# Antibody variants against ribosomal protein uS10

The antibody covers a surface of small ribosomal subunit protein uS10 built mainly from β-strands, with loops and part of a helix alongside. Charged side chains mix there with leucines, isoleucines and valines. All structures and binding effects here are computed estimates, and none has been tested in the laboratory.

Target: MKGQRIRIKLQGFDYRVIDQSALEIVETAKRSGARVSGPIPLPTRVEKLSVNRSPHVDKKSMEQFETRTHKRLIDIIEPTAQTVDELKKLNLPSGVDITINV

Starting antibody Fv: VH: EVQLLESGGGLVQPGGSLRLSCAASGFTVEDDDMSWVRQAPGKGLEWVSSISLVRGTTYYADSVKGRFTISRDNSKNTLYLQMNSLRAEDTAVYYCAREGFISPRGKDKIPVWGQGTTVTVSS VL: QAVLTQPASLSASPGASASLTCTLRSGISVGDYSIYWYQQKPGSPPQYLLRYGLYGLKQQGSGVPSRFSGSKDASANAGILLISGLQSEDEADYYCMIEDDGRQVFGGGTKLTVL

Co-folded model of the target and the binder:
């Protein structure tokens, strides 16, 4: 029965922050007695924006901006009430977007 | 604003094939679990198929397994349901749905359903 | 034996409360599932109302008033949708749903009449 699983999705622009946050979640869940699957990397979303900074269009005067959204998935298996309480208390950096499914 | 728009429904003879499309806007199709749910005339909701954000794993109701295929085209941000070997009991309105997530520290992702597309299987 | 059982109909007066039940079959426990609730008005697609998850984790749908709430009754092995302060616009079909190993299962639906 899959009803005893919490699925956590992390995303953000800085993979180092994302990976550290994933580690904290995994360690917190394990301390509460839950089993953990992941973190699993999900495909990175790459978005590019080209901006022409010159009145004359040429490749040397164009600026390109790129954003990379890094994603990780963590499954917490057989979580306890303590697991949920501790996950709610985690102080994750503002650059980490976290969503959960229960 | 998140929106889902189904298309591709119509009248088809038993044994025929039809491909439904679900055009998504406001989010990226590959980032979320997606589902097809149908409703026969005067009947309740019946789950048909899902595709998971985890490696694109697919799931099917027993009633459609082997006949229907769920897929997505990330370049078109579109979910598909290929329906083969159609039967009269497949007659229904077909809804596309994006599943949601709870965000204890941010904005929730709310489940979203489309308007539906009607499939009629009749001689 | 149906996985989820909902009463076919329920009537209640304007201003009163309605308690809609979604009973899980024997062999599975409501404590192990998030219970999803959907509203469907005639001629319209279903709309997500809310879910009542594990450990009190819950989510209200966009624009869904707080007078709609979810809970679980462990002794009845049931999810509960409570609608307080009933309004005529609440007259609709209501479906519950659970997810089991990647598969979704819907209840048969309850037609709520506001008289």
């Amino acid at each position: 029965m899959k009803g005893q699983r919490i699925r956590i999705k992390l995303q953000g622009f800085d993979y180092r922050v994302i990976d550290q946050s994933a580690l904290e979640i995994v360690e917190t869940a394990k301390r509460s007695g839950a089993r953990v699957s992941g973190p699993i990397p999900l495909p990175t979303r790459v978005e590019k924006l080209s901006v022409n900074r010159s009145p004359h269009v040429d490749k040397k005067s164009m600026e390109q901006f790129e954003t990379r959204t890094h994603k990780r998935l963590i499954d917490i298996i057989e979580p306890t009430a303590q697991t949920v309480d501790e996950l709610k208390k985690l102080n994750l950096p503002s650059g980490v977007d976290i969503t959960i499914n229960v | 604003e998140v929106q889902l728009l189904e298309s591709g429904g119509g009248l088809v003879q038993p044994g025929g094939s039809l491909r439904l499309s679900c055009a998504a806007s406001g989010f990226t199709v590959e980032d979320d679990d997606m589902s097809w749910v149908r409703q026969a005339p005067g009947k309740g909701l019946e789950w048909v198929s899902s595709i998971s954000l985890v490696r694109g794993t697919t799931y099917y109701a027993d009633s459609v397994k082997g006949r229907f295929t769920i897929s997505r085209d990330n370049s078109k941000n579109t979910l598909y349901l290929q329906m083969n070997s159609l039967r009269a009991e497949d007659t229904a309105v077909y809804y596309c749905a994006r599943e949601g997530f709870i965000s204890p520290r941010g904005k929730d992702k709310i489940p979203v359903w489309g308007q539906g597309t009607t499939v009629t299987v009749s001689s | 034996q149906a996985v989820l059982t909902q009463p076919a109909s329920l009537s209640a007066s304007p201003g009163a409360s309605a308690s809609l039940t979604c009973t899980l079959r024997s062999g599975i426990s409501v404590g192990d599932y998030s219970i999803y609730w959907y509203q469907q008005k005639p001629g319209s697609p279903p709309q997500y109302l809310l879910r009542y998850g594990l450990y009190g984790l819950k989510q209200q749908g966009s624009g869904v008033p707080s007078r709609f709430s979810g809970s679980k009754d462990a002794s009845a092995n049931a999810g509960i949708l409570l609608i307080s302060g009933l309004q005529s616009e609440d007259e609709a079909d209501y479906y519950c749903m659970i997810e089991d190993d990647g598969r979704q299962v819907f209840g048969g639906g309850t037609k709520l009449t506001v008289l």

Residues are numbered sequentially along each chain. Each round edits the current lead, initially the starting design.

## 1. Light-chain Tyr33Asp

With light-chain Tyr33Asp in CDR-L1, the antibody is predicted to bind more weakly. An aromatic ring gives way to a short acid, but neither version docks reliably, so contacts cannot explain the result. The edit is dropped.

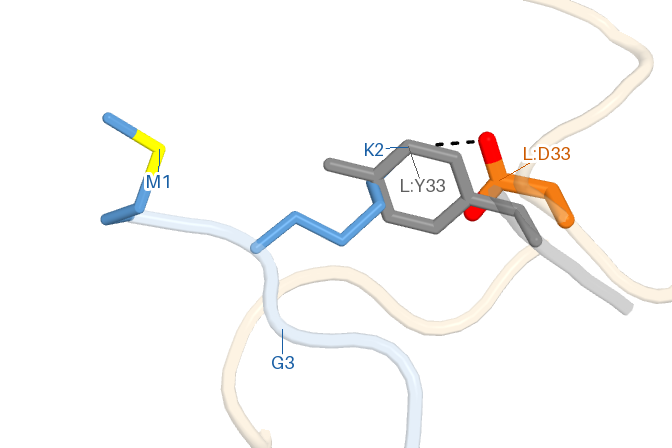
Light-chain Tyr33Asp, with the old side chain gray, the new one orange, and target Met1, Lys2 and Gly3 blue. Each close-up shows one of several predicted models, with close polar atoms joined by dashes; the text counts only contacts that most of the models share.

## 2. Light-chain Tyr55Thr

Light-chain Tyr55Thr, in CDR-L2, weakens predicted binding. Threonine offers less packing surface than tyrosine, although the placement of both versions is too uncertain to identify a lost contact. Tyrosine stays.

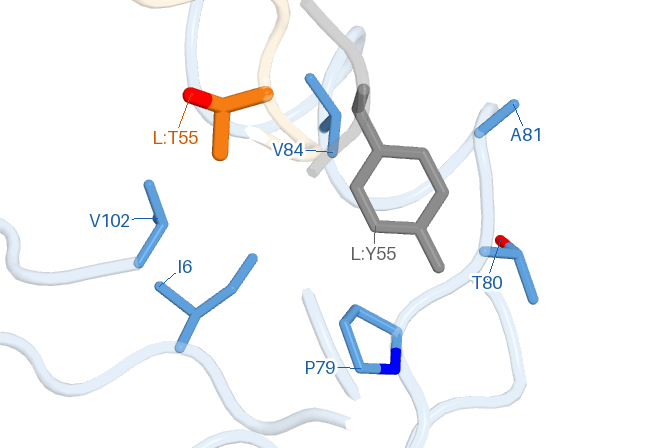
Light-chain Tyr55Thr with target Ile6, Pro79, Thr80, Ala81, Val84 and Val102.

## 3. Light-chain Arg51Leu

The light-chain framework variant Arg51Leu is predicted to bind more weakly. It trades a positive charge for a hydrophobic group, again without a dependable model of the interface. The starting design remains the current lead.

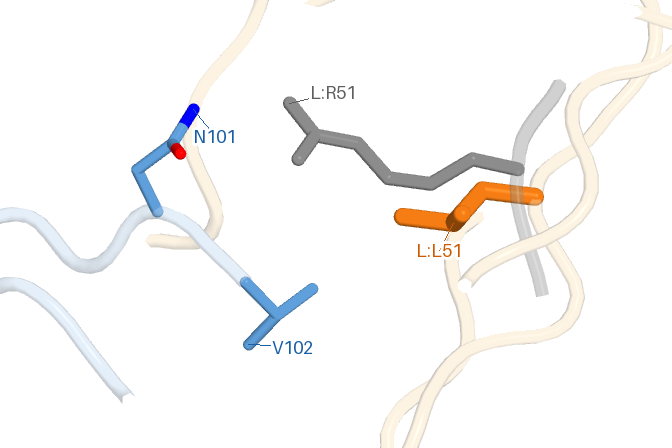
Light-chain Arg51Leu with target Asn101 and Val102.

## 4. Heavy-chain Leu53Trp

Heavy-chain Leu53Trp, in CDR-H2, gives a design predicted to bind far more tightly. The antibody now takes a well-defined position, with the tryptophan against target Arg7, Lys9, Leu42 and Leu73. Its broad ring probably suits this patch because it can cover both the leucines and the long hydrocarbon stems of the basic residues. This becomes the current lead.

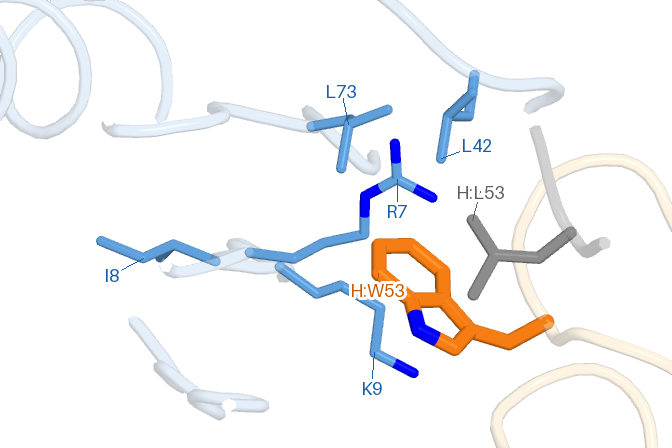
Heavy-chain Leu53Trp with target Arg7, Ile8, Lys9, Leu42 and Leu73.

## 5. Light-chain Arg51Tyr

Light-chain Arg51Tyr lowers predicted affinity and is dropped. Arginine grazes target Asn101 and Val102, whereas tyrosine brushes only Val102. Heavy-chain Glu30 and Asp31 gain contacts with target Arg45 and Lys9, respectively, but heavy-chain Ser103 loses its hydrogen bond to the backbone of target Ile98. That loss may contribute.

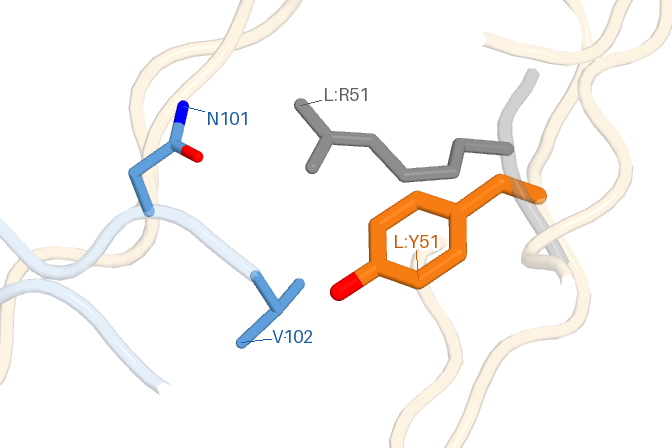
Light-chain Arg51Tyr with target Asn101 and Val102.

## 6. Heavy-chain Asp31Ser

With heavy-chain Asp31Ser in CDR-H1, the antibody is predicted to bind far more weakly. Aspartate forms salt bridges with target Arg45 and Lys71, and its backbone hydrogen-bonds to target Lys9. The serine variant no longer docks reliably, suggesting that the negative charge helps anchor the antibody. Aspartate stays.

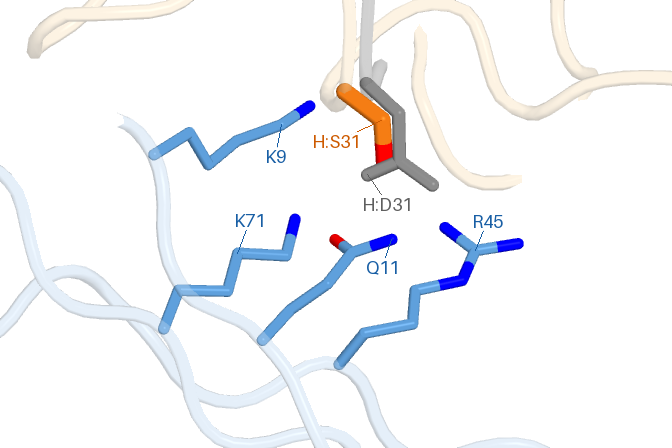
Heavy-chain Asp31Ser with target Lys9, Gln11, Arg45 and Lys71.

## 7. Heavy-chain Arg105Val

Heavy-chain Arg105Val, in CDR-H3, is predicted to weaken binding and is not kept. Arginine rests against target Leu92, while valine meets target Ile98 instead. Light-chain Leu54 also loses contact with target Gly3. A short, branched side chain may lack the reach for the loop around target Leu92.

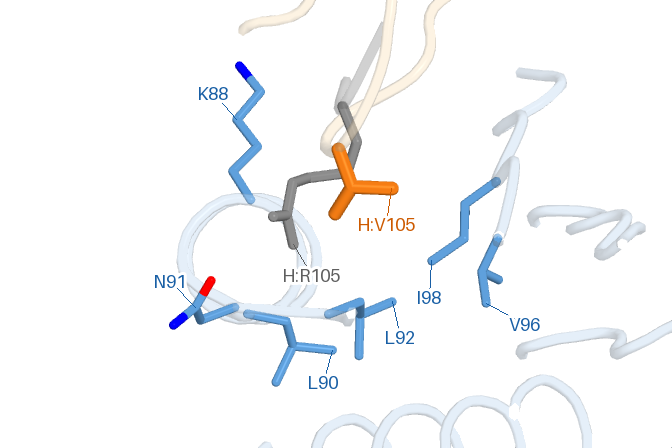
Heavy-chain Arg105Val with target Lys88, Leu90, Asn91, Leu92, Val96 and Ile98.

## 8. Heavy-chain Asp32Phe

The heavy-chain Asp32Phe variant is predicted to bind more tightly and becomes the current lead. Neither residue at this CDR-H1 position touches the target consistently. Elsewhere, heavy-chain Glu30 gains a salt bridge to target Arg45, and the backbone of heavy-chain Gly100 gains a hydrogen bond to target Asn101. The benefit is probably indirect, perhaps through the positioning of the antibody's loops.

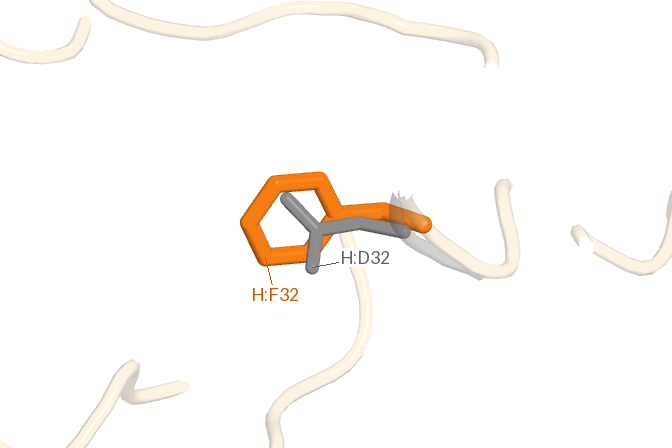
Heavy-chain Asp32Phe, with no target residue near enough to show.

## 9. Heavy-chain Val54Ile / light-chain Glu99Trp

Heavy-chain Val54Ile / light-chain Glu99Trp makes predicted binding much weaker. In CDR-H2, isoleucine meets target Arg7 and Leu73 just as valine does, while the CDR-L3 position has no lasting target contact in either form. Heavy-chain Trp53 loses its packing against target Arg7. Crowding by its larger neighbor is plausible, but either edit could be responsible. Both are dropped.

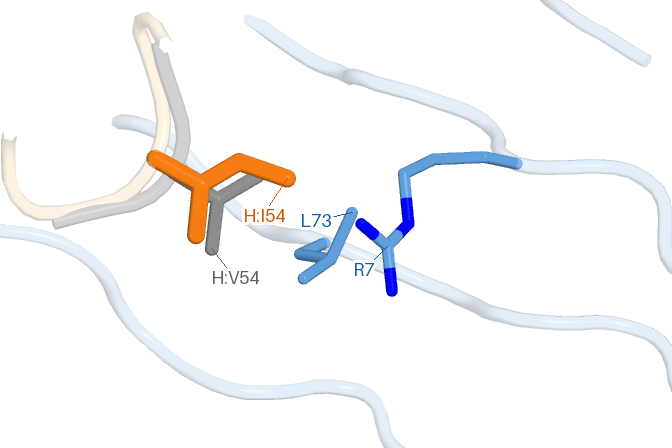
Heavy-chain Val54Ile with target Arg7 and Leu73.

## 10. Heavy-chain Arg105Gln

Heavy-chain Arg105Gln leaves predicted binding about the same. In the current lead, arginine lies against target Leu92 and hydrogen-bonds to the target backbone at Leu92, Pro93 and Val96. Glutamine only skims target Leu90, Leu92 and Ile98. Hydrogen bonds to target Asn101 also disappear, while heavy-chain Pro104 gains packing against target Lys88. These contacts do not readily explain so little change. Arginine is retained.

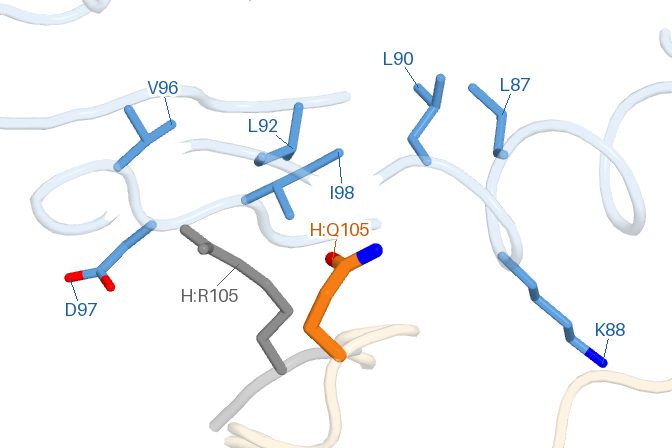
Heavy-chain Arg105Gln with target residues including Lys88, Leu90, Leu92, Val96 and Ile98.

## 11. Light-chain Asp101Lys

Light-chain Asp101Lys, in CDR-L3, makes little difference to predicted binding. The charge reversal removes a salt bridge to target Lys2, and the new lysine finds no stable partner. Light-chain Leu54 gains contact with target Val102. That gain may compensate, or a salt bridge so near the target's terminus may be worth little. The current lead is unchanged.

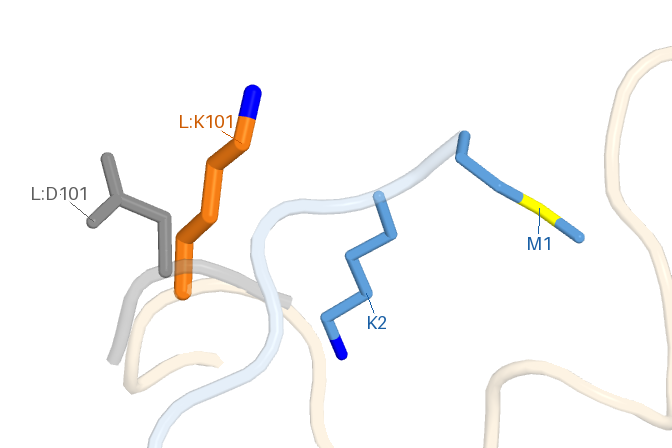
Light-chain Asp101Lys with target Met1 and Lys2.

## 12. Heavy-chain Thr28Trp / light-chain Arg51Asn

With heavy-chain Thr28Trp / light-chain Arg51Asn, the design is predicted to bind about as tightly as before. In CDR-H1, tryptophan keeps threonine's contact with target Arg45 and also reaches target Glu47. Asparagine loses arginine's hydrogen bond to target Asn101, and heavy-chain Gly100 loses its bond there too. Light-chain Leu54 picks up target Val102. Gains and losses may cancel, and neither edit is kept.

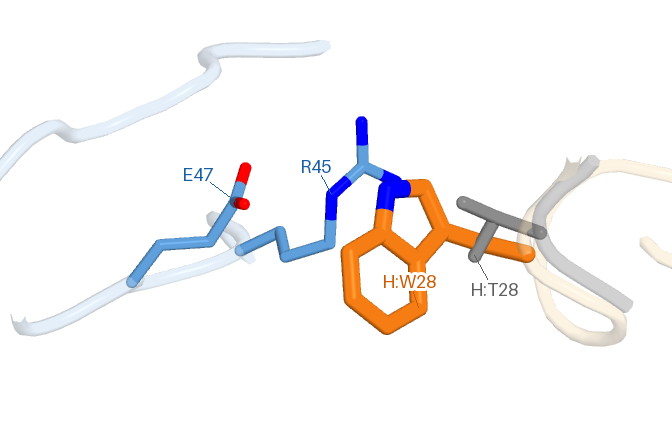
Heavy-chain Thr28Trp with target Arg45 and Glu47.

## 13. Heavy-chain Gly100Lys

Heavy-chain Gly100Lys, in CDR-H3, sharply weakens predicted binding. Glycine's backbone hydrogen bond to target Asn101 gives way to a glancing contact. Light-chain Arg51 loses its bond to the same residue, and heavy-chain Trp53 comes off target Arg7, although light-chain Leu54 gains target Val102. There may be too little room for lysine, or the loop may need glycine's backbone freedom. Glycine stays.

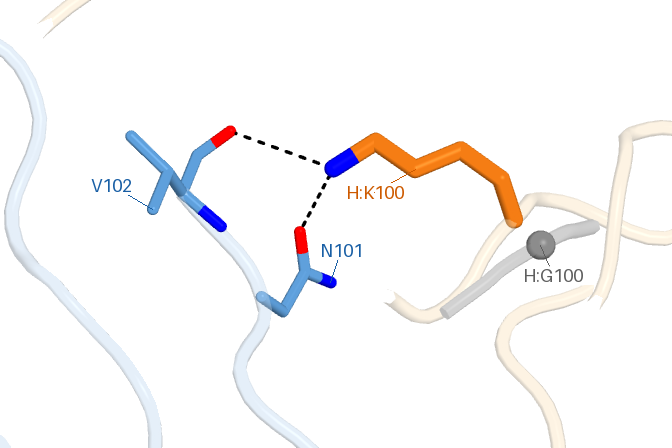
Heavy-chain Gly100Lys with target Asn101 and Val102.

## 14. Heavy-chain Thr28Tyr

With heavy-chain Thr28Tyr, the antibody is predicted to bind more tightly. Threonine contacts only target Arg45, whereas tyrosine lies across target Arg45 and Glu47 and hydrogen-bonds to the latter. A ring with a polar tip seems well matched to these long, charged side chains. The edit joins the current lead.

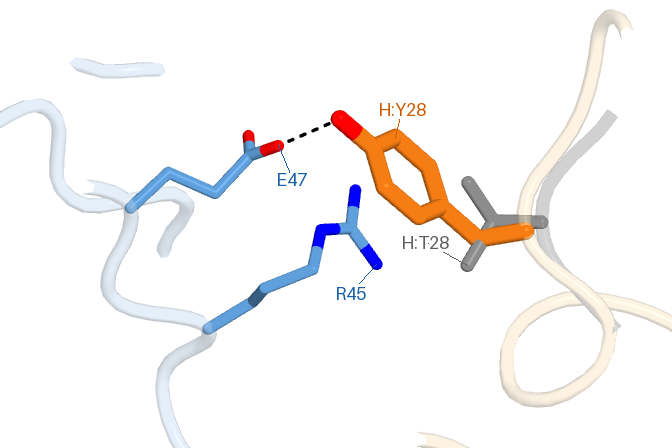
Heavy-chain Thr28Tyr with target Arg45 and Glu47.

## 15. Heavy-chain Glu30Gln / light-chain Leu57Ile

The heavy-chain Glu30Gln / light-chain Leu57Ile variant is predicted to bind far more weakly. In CDR-H1, salt bridges to target Arg45 and Lys71 become faint contacts. In CDR-L2, packing moves from target Val84 to Val102. Heavy-chain Ile102 gains packing against target Ile100, but heavy-chain Tyr28 loses its packing against target Glu47, and heavy-chain Lys109 loses its salt bridge to target Asp97. The missing charge is a likely cause, though neither edit is tested alone. Both are dropped.

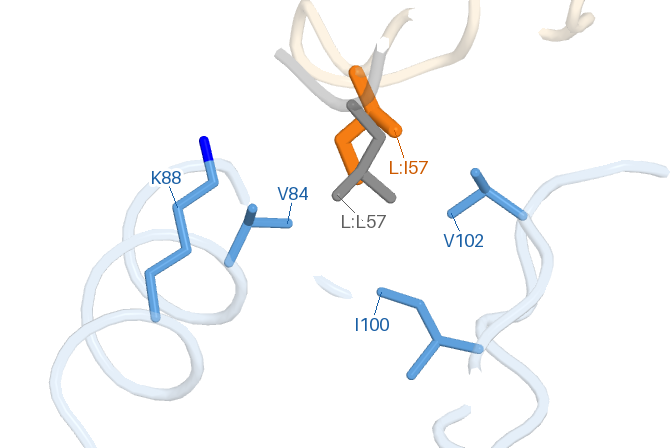
Light-chain Leu57Ile with target Val84, Lys88, Ile100 and Val102.

## 16. Heavy-chain Pro104Leu / light-chain Leu54Pro

Heavy-chain Pro104Leu / light-chain Leu54Pro tightens predicted binding, and both edits are kept. In CDR-H3, proline sits against target Ile98 and Ile100. Leucine keeps the Ile98 contact and adds a backbone-to-backbone hydrogen bond with it, plausibly using the amide hydrogen that proline lacks.

In CDR-L2, the new proline retains contact with target Val102 but gives up Met1. Heavy-chain Asp31 gains a hydrogen bond to target Gln11, and heavy-chain Ile102 and light-chain Leu57 settle against target Ile100. The improvement cannot be assigned to either edit alone.

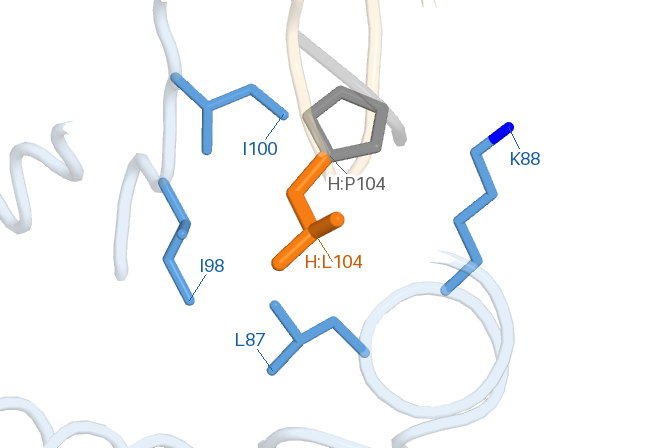
Heavy-chain Pro104Leu with target Leu87, Lys88, Ile98 and Ile100.

## What the predictions favor

The best design carries heavy-chain Thr28Tyr/Asp32Phe/Leu53Trp/Pro104Leu and light-chain Leu54Pro. It has a confidently modeled interface and is predicted to bind far more tightly than the start.

Final Fv: VH: EVQLLESGGGLVQPGGSLRLSCAASGFYVEDFDMSWVRQAPGKGLEWVSSISWVRGTTYYADSVKGRFTISRDNSKNTLYLQMNSLRAEDTAVYYCAREGFISLRGKDKIPVWGQGTTVTVSS VL: QAVLTQPASLSASPGASASLTCTLRSGISVGDYSIYWYQQKPGSPPQYLLRYGPYGLKQQGSGVPSRFSGSKDASANAGILLISGLQSEDEADYYCMIEDDGRQVFGGGTKLTVL

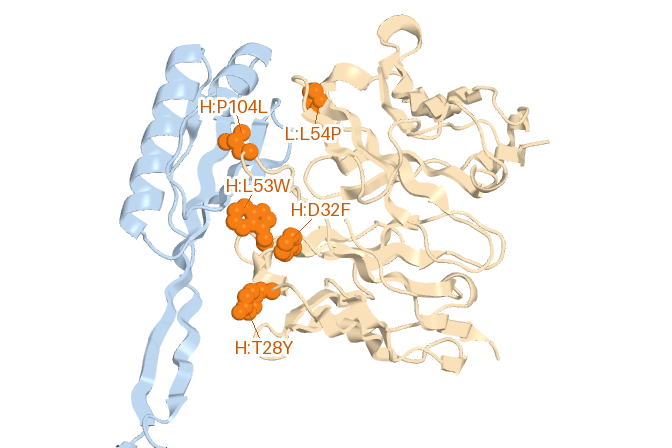
The final complex, with the target pale blue, the antibody pale orange, and side chains that differ from the start as orange spheres.

On the target's basic strands, the predictions favor aromatic packing beside negative charge. In the heavy chain, that means tryptophan at 53 over target Arg7, Lys9, Leu42 and Leu73, tyrosine at 28 over target Arg45 and Glu47, and acids at 31 and probably 30 facing target Arg45 and Lys71. Heavy-chain Phe32 appears to help indirectly.

Along the target's last strand, the models favor backbone hydrogen bonds from heavy-chain Gly100, Ile102 and Leu104, with the latter two adding hydrophobic packing. Heavy-chain position 105 does better with a long polar side chain, arginine or glutamine, than with valine. Light-chain Tyr55 and Leu57 supply aromatic and aliphatic cover for target Val84 and Val102.

The predictions argue against neutralizing heavy-chain Asp31, putting a long side chain at heavy-chain position 100, replacing light-chain Tyr33 or Tyr55 with small polar residues, and exchanging light-chain Arg51 for leucine or tyrosine.